# Nanobody substitutions against a Pseudomonas SMI1/KNR4 family protein

The target, an SMI1/KNR4 family protein from Pseudomonas: MNYLQKEIEGELLSNSIEVVRVLGVELDDFLNYVEDVFYVSYSGLDPRFIRETSGCYDADFWKKVVYQPENFVYLMVLDDEWHVWRFQAPKDLQLLLGKTSGFIYWLIDSKKKVLVFCGDSDEVVWSRAE

The starting nanobody, numbered sequentially rather than by an antibody scheme: QVQLQESGGGLVQAGGSLRLSCAASGNTFIIGTMGWYRQAPGKERELVASILGDRITFYADSVKGRFTISRDNAKNTVYLQMNSLKPEDTAVYYCAAKESPLFRRRYRGPGGFDYWGQGTQVTVSS

The two are predicted to dock like this:
């Protein structure tokens, strides 16, 4: 029952944040690409199998999205099914994260070379394709 | 369901070492993260270290370089090797586990761990 997806879309509307949903075949291709590049095995994007380059605890990572040299614009969540939004800029993505309750999420940069997974105990896992 | 059993606590002199173990039983294939919390008297329970899967490790700043978390998947057991112990490390240490997001039955919001052990006392004397 896509509760998290509905909360996110409600906040996007309330804050006039423009996004493009990644849907249908494009979503399938996006998820397959993410698993091909950032995971050590096909697991349905299970964080246990992220090809990590580093990990740390950082409760404040969501405040740091705009300061990353990577241009993080894709937000992925799992809420009964996978949902992916493409934001115009990292600033808009950070605004959304600040307006919503905490949740588990994945970020992908505009070049699709960097993944960040943020868990629900402040875990931050980086995976870099290069 | 998952059950967790800690062992390895005790009394040790400052500068010494202890190794905690946490054995998981039950429906263990759904476990994404296992870890250790500690609680000193009168203080909030705090996250010490955790391991996602069998190799992605995380440490609180206060224990980095001194503690090492590892997992033996064959035995469904997580270890916390604690070196260079300080009196400030004195606490009850709790093993905790949470399911991978792919096996969660429903969204729970920002969360901690789903399963907890009973705790094991670690006392570091000066």
């Amino acid at each position: 029952m896509n509760y998290l997806q509905k909360e996110i879309e409600g906040e996007l509307l309330s804050n006039s944040i423009e996004v493009v949903r990644v849907l249908g075949v494009e979503l399938d291709d996006f998820l397959n690409y993410v698993e091909d590049v950032f995971y050590v095995s096909y697991s349905g994007l299970d964080p246990r199998f992220i090809r990590e380059t580093s990990g740390c605890y950082d409760a404040d990572f969501w405040k740091k999205v705009v300061y990353q040299p990577e241009n993080f614009v894709y937000l992925m969540v799992l809420d009964d099914e996978w949902h992916v939004w493409r934001f115009q800029a990292p600033k808009d993505l950070q605004l959304l994260l600040g307006k919503t309750s905490g949740f588990i999420y994945w970020l992908i940069d505009s070049k699709k070379k960097v993944l960040v997974f943020c868990g629900d105990s402040d875990e931050v896992v980086w995976s870099r394709a290069e | 369901q998952v059950q967790l059993q800690e062992s390895g606590g005790g009394l040790v002199q400052a500068g010494g070492s202890l190794r905690l173990s946490c054995a998981a039983s039950g429906n263990t294939f759904i476990i994404g993260t296992m870890g250790w919390y500690r609680q000193a008297p009168g203080k909030e329970r705090e996250l010490v270290a955790s391991i996602l899967g069998d190799r992605i490790t995380f440490y609180a700043d206060s224990v980095k370089g001194r503690f090492t978390i590892s997992r033996d998947n064959a035995k469904n057991t997580v270890y916390l090797q604690m070196n260079s112990l300080k009196p400030e490390d004195t606490a009850v240490y709790y093993c905790a586990a949470k399911e991978s997001p792919l096996f969660r039955r429903r969204y729970r919001g920002p969360g901690g761990f789903d399963y907890w052990g009973q705790g094991t006392q670690v006392t570091v004397s000066s």

All structures are computed, and each effect comes from comparing predicted interfaces, not from measurement.

## Round 1: Y107I + G109K

In this model, Y107I + G109K appears to leave the nanobody better at binding, and the variant becomes the incumbent. Both positions lie in CDR3. Ile107 trades tyrosine's contacts with target Leu4, Gly102 and Phe103 for packing on Ile104.

Gly109 only grazed target Gly102. Lys109 makes a backbone hydrogen bond to it, lies against Phe103 and Asp120, and forms a salt bridge with Asp122. Binder Arg105 and Arg108 also pair with target Asp80 and Glu7. Charge complementarity probably contributes, though neither substitution is tested alone.

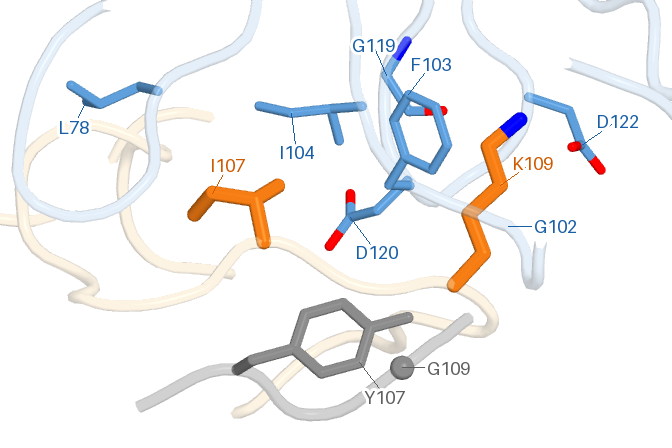
Y107I + G109K near target Gly102, Ile104 and Asp122, with the old binder laid onto the new pose, old side chains gray, new ones orange and target residues blue. Each close-up shows one of several predicted models, with close polar atoms joined by dashes; the text counts only contacts that most of the models share.

## Round 2: K98Q + K109H

The predicted verdict on K98Q + K109H is destabilizing, so the incumbent stays. In CDR3, Gln98 preserves the hydrogen bond to target Ser121 but loses lysine's salt bridges to Asp120 and Glu123. His109 makes no lasting contact. Glutamine is neutral and histidine mostly so, which suggests that this acidic patch prefers a full positive charge.

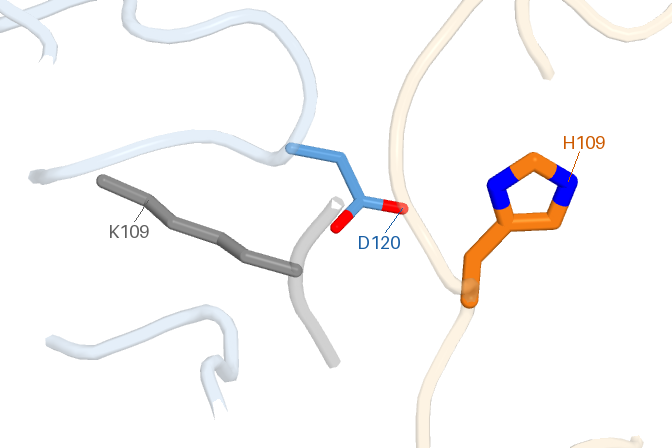
K109H near target Asp120, with the old binder laid onto the new pose.

## Round 3: G53K + S100R

Owing to G53K + S100R, the modelled complex weakens greatly, and the incumbent stands. Gly53 in CDR2 sat at the edge of target Arg48, while Ser100 in CDR3 hydrogen-bonded to Asp46. The variant cannot be placed reliably, so its contacts are unknown. Two long, positive side chains may crowd this target loop or be repelled by its arginine.

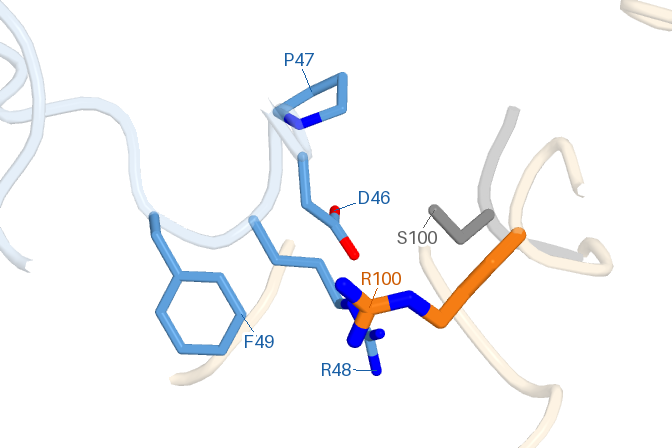
S100R near target Asp46, Pro47 and Arg48, with the variant laid onto the earlier design's pose.

## Round 4: I56D + F58E

With I56D + F58E, the nanobody is predicted to bind far worse, and both substitutions are dropped. In CDR2, Ile56 rested on target Glu52 and Val125, and Phe58 covered Gly55, Cys56, Tyr57, Glu123 and Val125. No dependable binding arrangement emerges. The likely cost is the loss of nonpolar cover on these strands, compounded by carboxylates placed beside target glutamates.

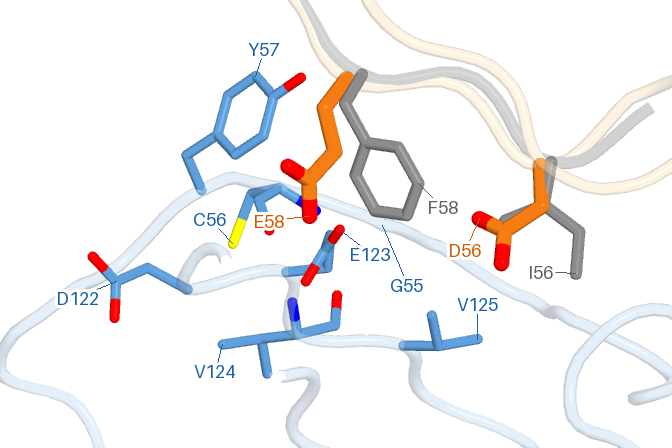
I56D + F58E near target Tyr57, Glu123 and Val125, with the variant laid onto the earlier design's pose.

## Round 5: F29D + G32A

For F29D + G32A, the computed verdict is stabilizing, and this variant takes over as incumbent. In CDR1, Asp29 keeps the backbone hydrogen bond that Phe29 made to target Arg48. Ala32 packs against that arginine, which glycine only brushed. The added methyl may improve the fit, and a nearby negative charge may help, although no salt bridge appears.

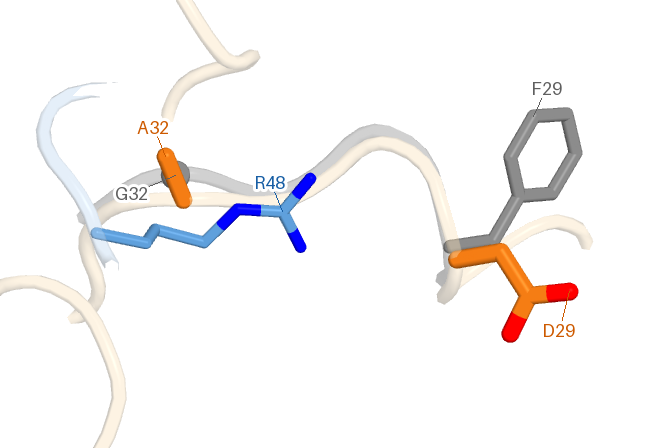
F29D + G32A beside target Arg48.

## Round 6: R104S + I107Y + F113Y

Through R104S + I107Y + F113Y, all in CDR3, the predicted complex strengthens, giving a new incumbent. Position 104 has no stable contact before or after, and position 113 stays on the fringe of target Ser121.

Ile107 had come to rest on target Leu4, with a backbone hydrogen bond to Ile104. Tyr107 keeps that bond, packs on Leu78, Asp79 and Ile104, and hydrogen-bonds to the Asp80 backbone. Tyrosine thus returns with different partners from those it had at the start, suggesting that its value depends on the surrounding loop. Its share of the gain is not isolated.

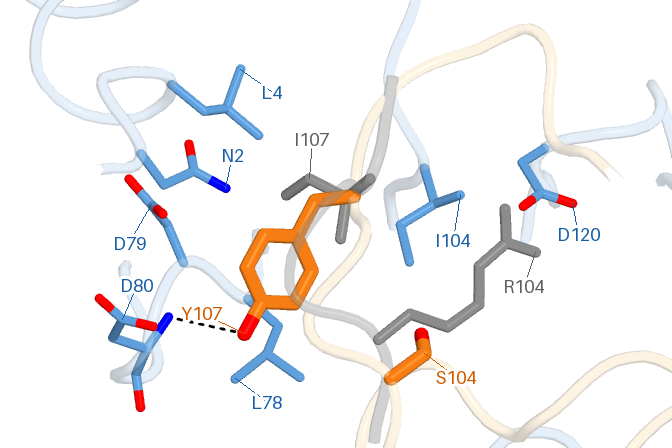
I107Y + R104S near target Leu78, Asp79, Asp80 and Ile104.

## Round 7: R105G + R108D + K109G

In the model, R105G + R108D + K109G leaves the nanobody much worse at binding, and the incumbent is retained. The salt bridges from these CDR3 positions to target Asp80, Glu7 and Asp122 all disappear. Asp108 also forfeits arginine's packing on target Leu4 and hydrogen bond to Ser101. Binder Arg106 picks up Glu7, apparently too little to offset so much lost positive charge.

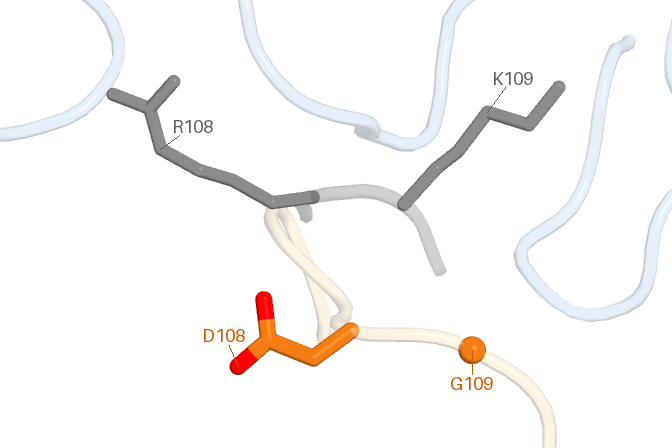
K109G + R108D, with the old binder laid onto the new pose and no target residue close enough to draw.

## Round 8: A32E + S50F + L52Y

The variant A32E + S50F + L52Y is predicted to be destabilizing and is set aside. Glu32 packs on target Arg48 but brings negative charge close to Asp120 and Glu123. In CDR2, Phe50 replaces serine's hydrogen bond to target Tyr57 with packing. Tyr52 exchanges leucine's packing on Pro47 and Arg48 for contact with Glu123, Val125 and the Pro47 backbone.

Binder Leu47, Ile56 and Phe58 each lose a contact. Repulsion and crowding are both plausible causes.

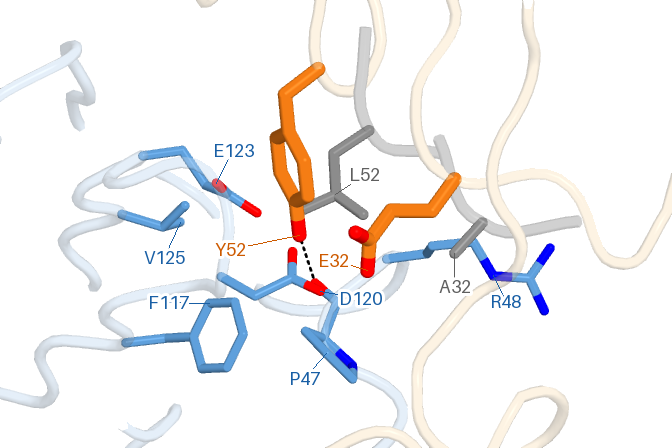
L52Y + A32E near target Pro47, Arg48, Asp120 and Glu123.

## Round 9: T57K + K109G

With T57K + K109G, the computed complex weakens, and the incumbent holds. Position 57 in CDR2 only skims target Gly55 with either side chain. Gly109 retains the backbone bond to target Gly102 but loses lysine's packing and its salt bridge to Asp122. Binder Tyr107 also loses its bonds to target Asp80 and Ile104, hinting that Lys109 helps hold the loop in place.

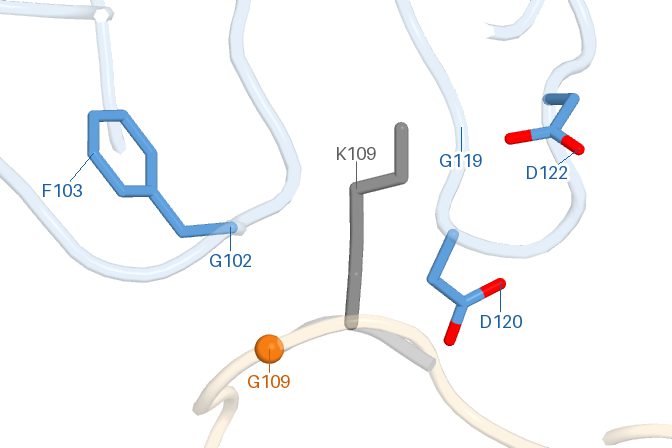
K109G near target Gly102, Phe103, Asp120 and Asp122.

## Round 10: S50V + G53T

S50V + G53T appears in the model to make binding far worse, and neither substitution is kept. Val50 touches target Tyr57 but has no hydroxyl to donate to it. Thr53 gains packing and a hydrogen bond at target Glu52, yet binder Leu52 leaves Pro47 and Arg48, and framework Leu47 leaves Tyr57. The branched side chains may disturb how CDR2 sits.

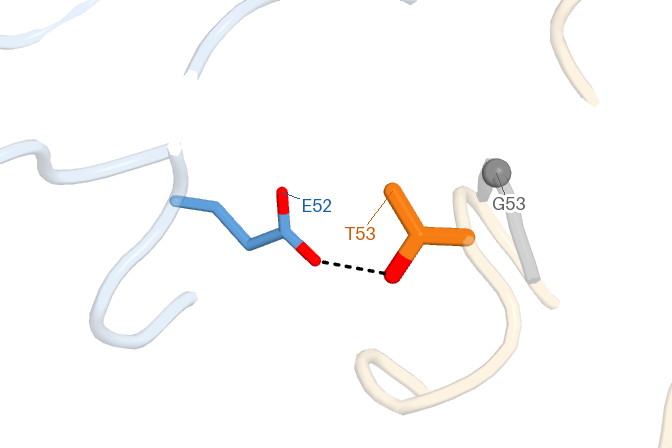
G53T beside target Glu52, with the old binder laid onto the new pose.

## Round 11: I56T + R108S

For I56T + R108S, the predicted verdict is strongly destabilizing, leaving the incumbent in place. Thr56 still packs on target Glu52 and Val125. Ser108 loses arginine's hold on target Leu4, Glu7 and Ser101 and merely grazes Gly102, Phe103 and Asp120. The contacts point to the missing arginine, though threonine's smaller nonpolar surface could also matter.

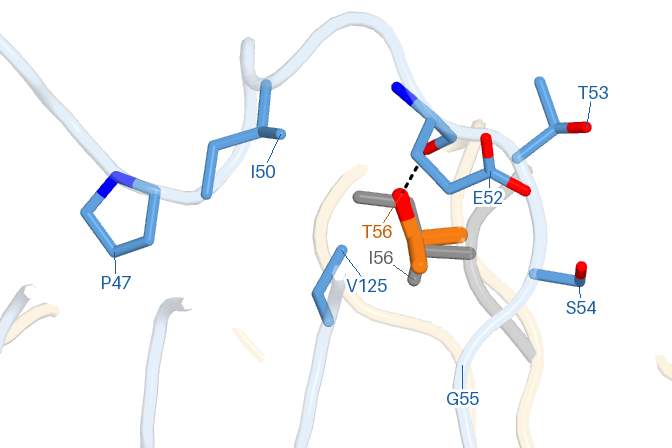
I56T near target Glu52 and Val125.

## Round 12: K109H + G111K

Under K109H + G111K, the modelled complex weakens, and the incumbent remains. His109 makes only glancing contact. Lys111, also in CDR3, takes over the salt bridge to target Asp122 but loses glycine's backbone bond to Asp120. Binder Tyr107 again loses its bonds to target Asp80 and Ile104. Supplying the charge from another position seems not to replace these backbone interactions.

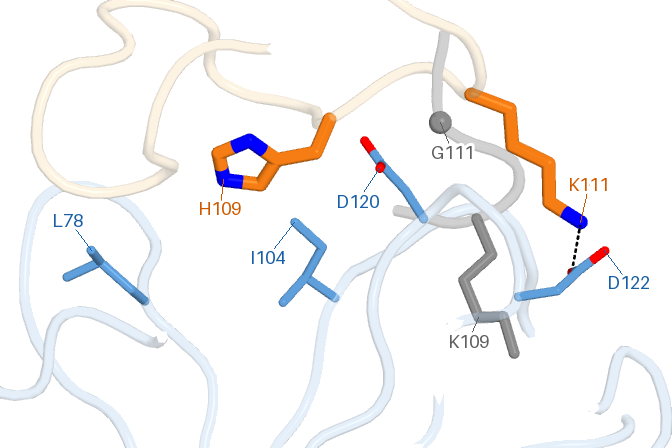
K109H + G111K near target Asp120 and Asp122, with the old binder laid onto the new pose.

## Round 13: F58P + Y107W

The model suggests that F58P + Y107W leaves the nanobody far worse at binding, so the pair is discarded. No reliable placement is found. Proline removes the aromatic ring that covered target Gly55 to Tyr57 and may distort the binder's strand. Tryptophan is bulkier than tyrosine and lacks its hydroxyl, so it may fit poorly near target Asp80. Either could be responsible.

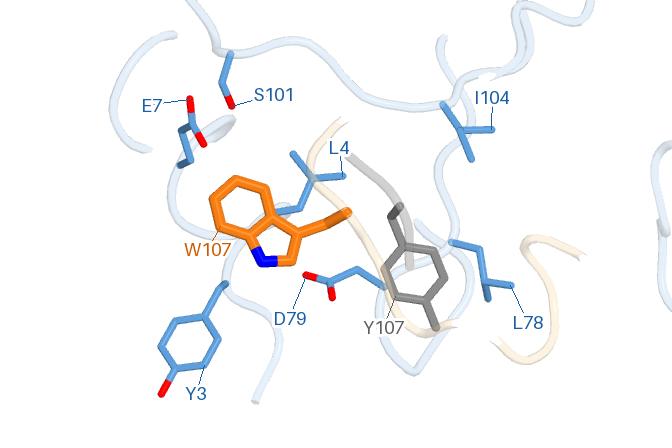
Y107W near target Leu4, Leu78, Asp79 and Ile104.

## Round 14: I56H + T57L + K98H

The computed verdict on I56H + T57L + K98H is strongly destabilizing, and the incumbent is unchanged. His56 leaves target Val125 and hydrogen-bonds to Glu52 and the backbone of Pro47, Arg48 and Ile50. Leu57 remains peripheral. His98 still touches target Asp120 but loses lysine's salt bridges and its bond to Ser121. Binder Arg55 also loses its salt bridge to target Glu52. The new hydrogen bonds apparently cannot repay the lost charge pairs.

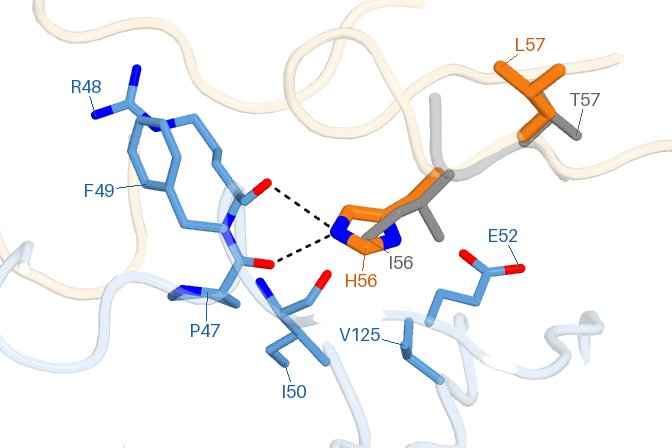
I56H + T57L near target Pro47, Arg48, Ile50 and Glu52.

## Round 15: L52Y + Y107K

Owing to L52Y + Y107K, the predicted complex weakens greatly, and the incumbent stays. Tyr52 again swaps leucine's packing for contact with target Glu123 and Val125, and bonds to the Pro47 and Arg48 backbone. Lys107 abandons target Leu78, Asp79, Asp80 and Ile104 for Gly102, Gly119, Asp120 and a salt bridge with Asp122.

The pose shifts, and binder Phe58 loses target Gly55 and Val125. Added positive charge seems a poor trade when established packing is lost.

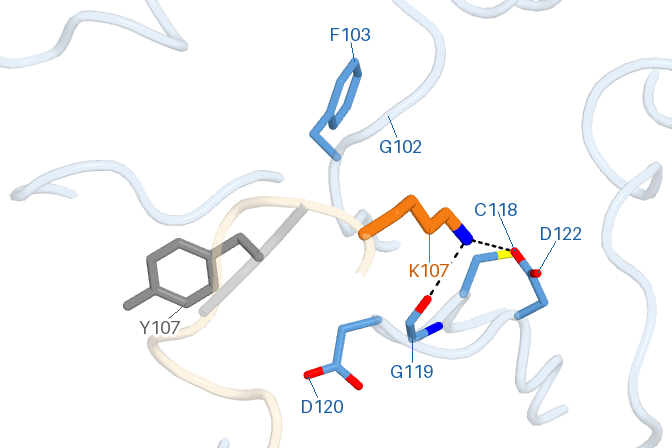
Y107K near target Gly102, Asp120 and Asp122, with the old binder laid onto the new pose.

## The resulting design

The best design is the incumbent from round 6: QVQLQESGGGLVQAGGSLRLSCAASGNTDIIATMGWYRQAPGKERELVASILGDRITFYADSVKGRFTISRDNAKNTVYLQMNSLKPEDTAVYYCAAKESPLFSRRYRKPGGYDYWGQGTQVTVSS

It carries F29D + G32A + R104S + G109K + F113Y, with Tyr107 restored. It is predicted to bind far better than the starting nanobody, and its interface is modelled with confidence.

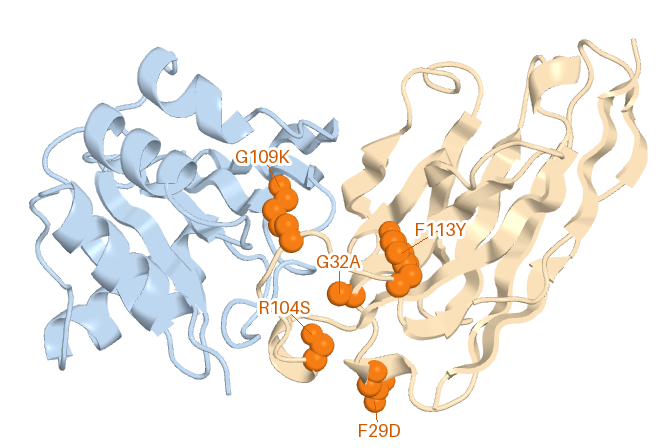
The whole final complex, with the target pale blue, the binder pale orange and side chains that differ from the start as orange spheres.

## What the target wants from a binder

The predictions favor long, positive side chains aligned with the target's acidic residues: Lys98 with Asp120 and Glu123, Lys109 with Asp122, Arg108 with Glu7, Arg105 with Asp80, and Arg55 with Glu52. They also favor nonpolar packing from binder Leu52, Ile56 and Phe58 across target Pro47, Tyr57 and Val125. Binder Tyr107 suits target Leu78 and Ile104 in the final loop.

Small residues appear preferable at binder positions 32, 50, 53, 100 and 111, with Ser50 and Ser100 supplying hydrogen bonds to target Tyr57 and Asp46. Backbone bonds from CDR1 to target Arg48, and from CDR3 to Gly102, Ile104 and Asp120, complete the modelled interface.

The predictions disfavor acidic groups near the target's carboxylates, histidine in place of the paired lysines, and added bulk that displaces CDR2. Because every round combines substitutions, these preferences are inferences from patterns rather than effects isolated at single positions.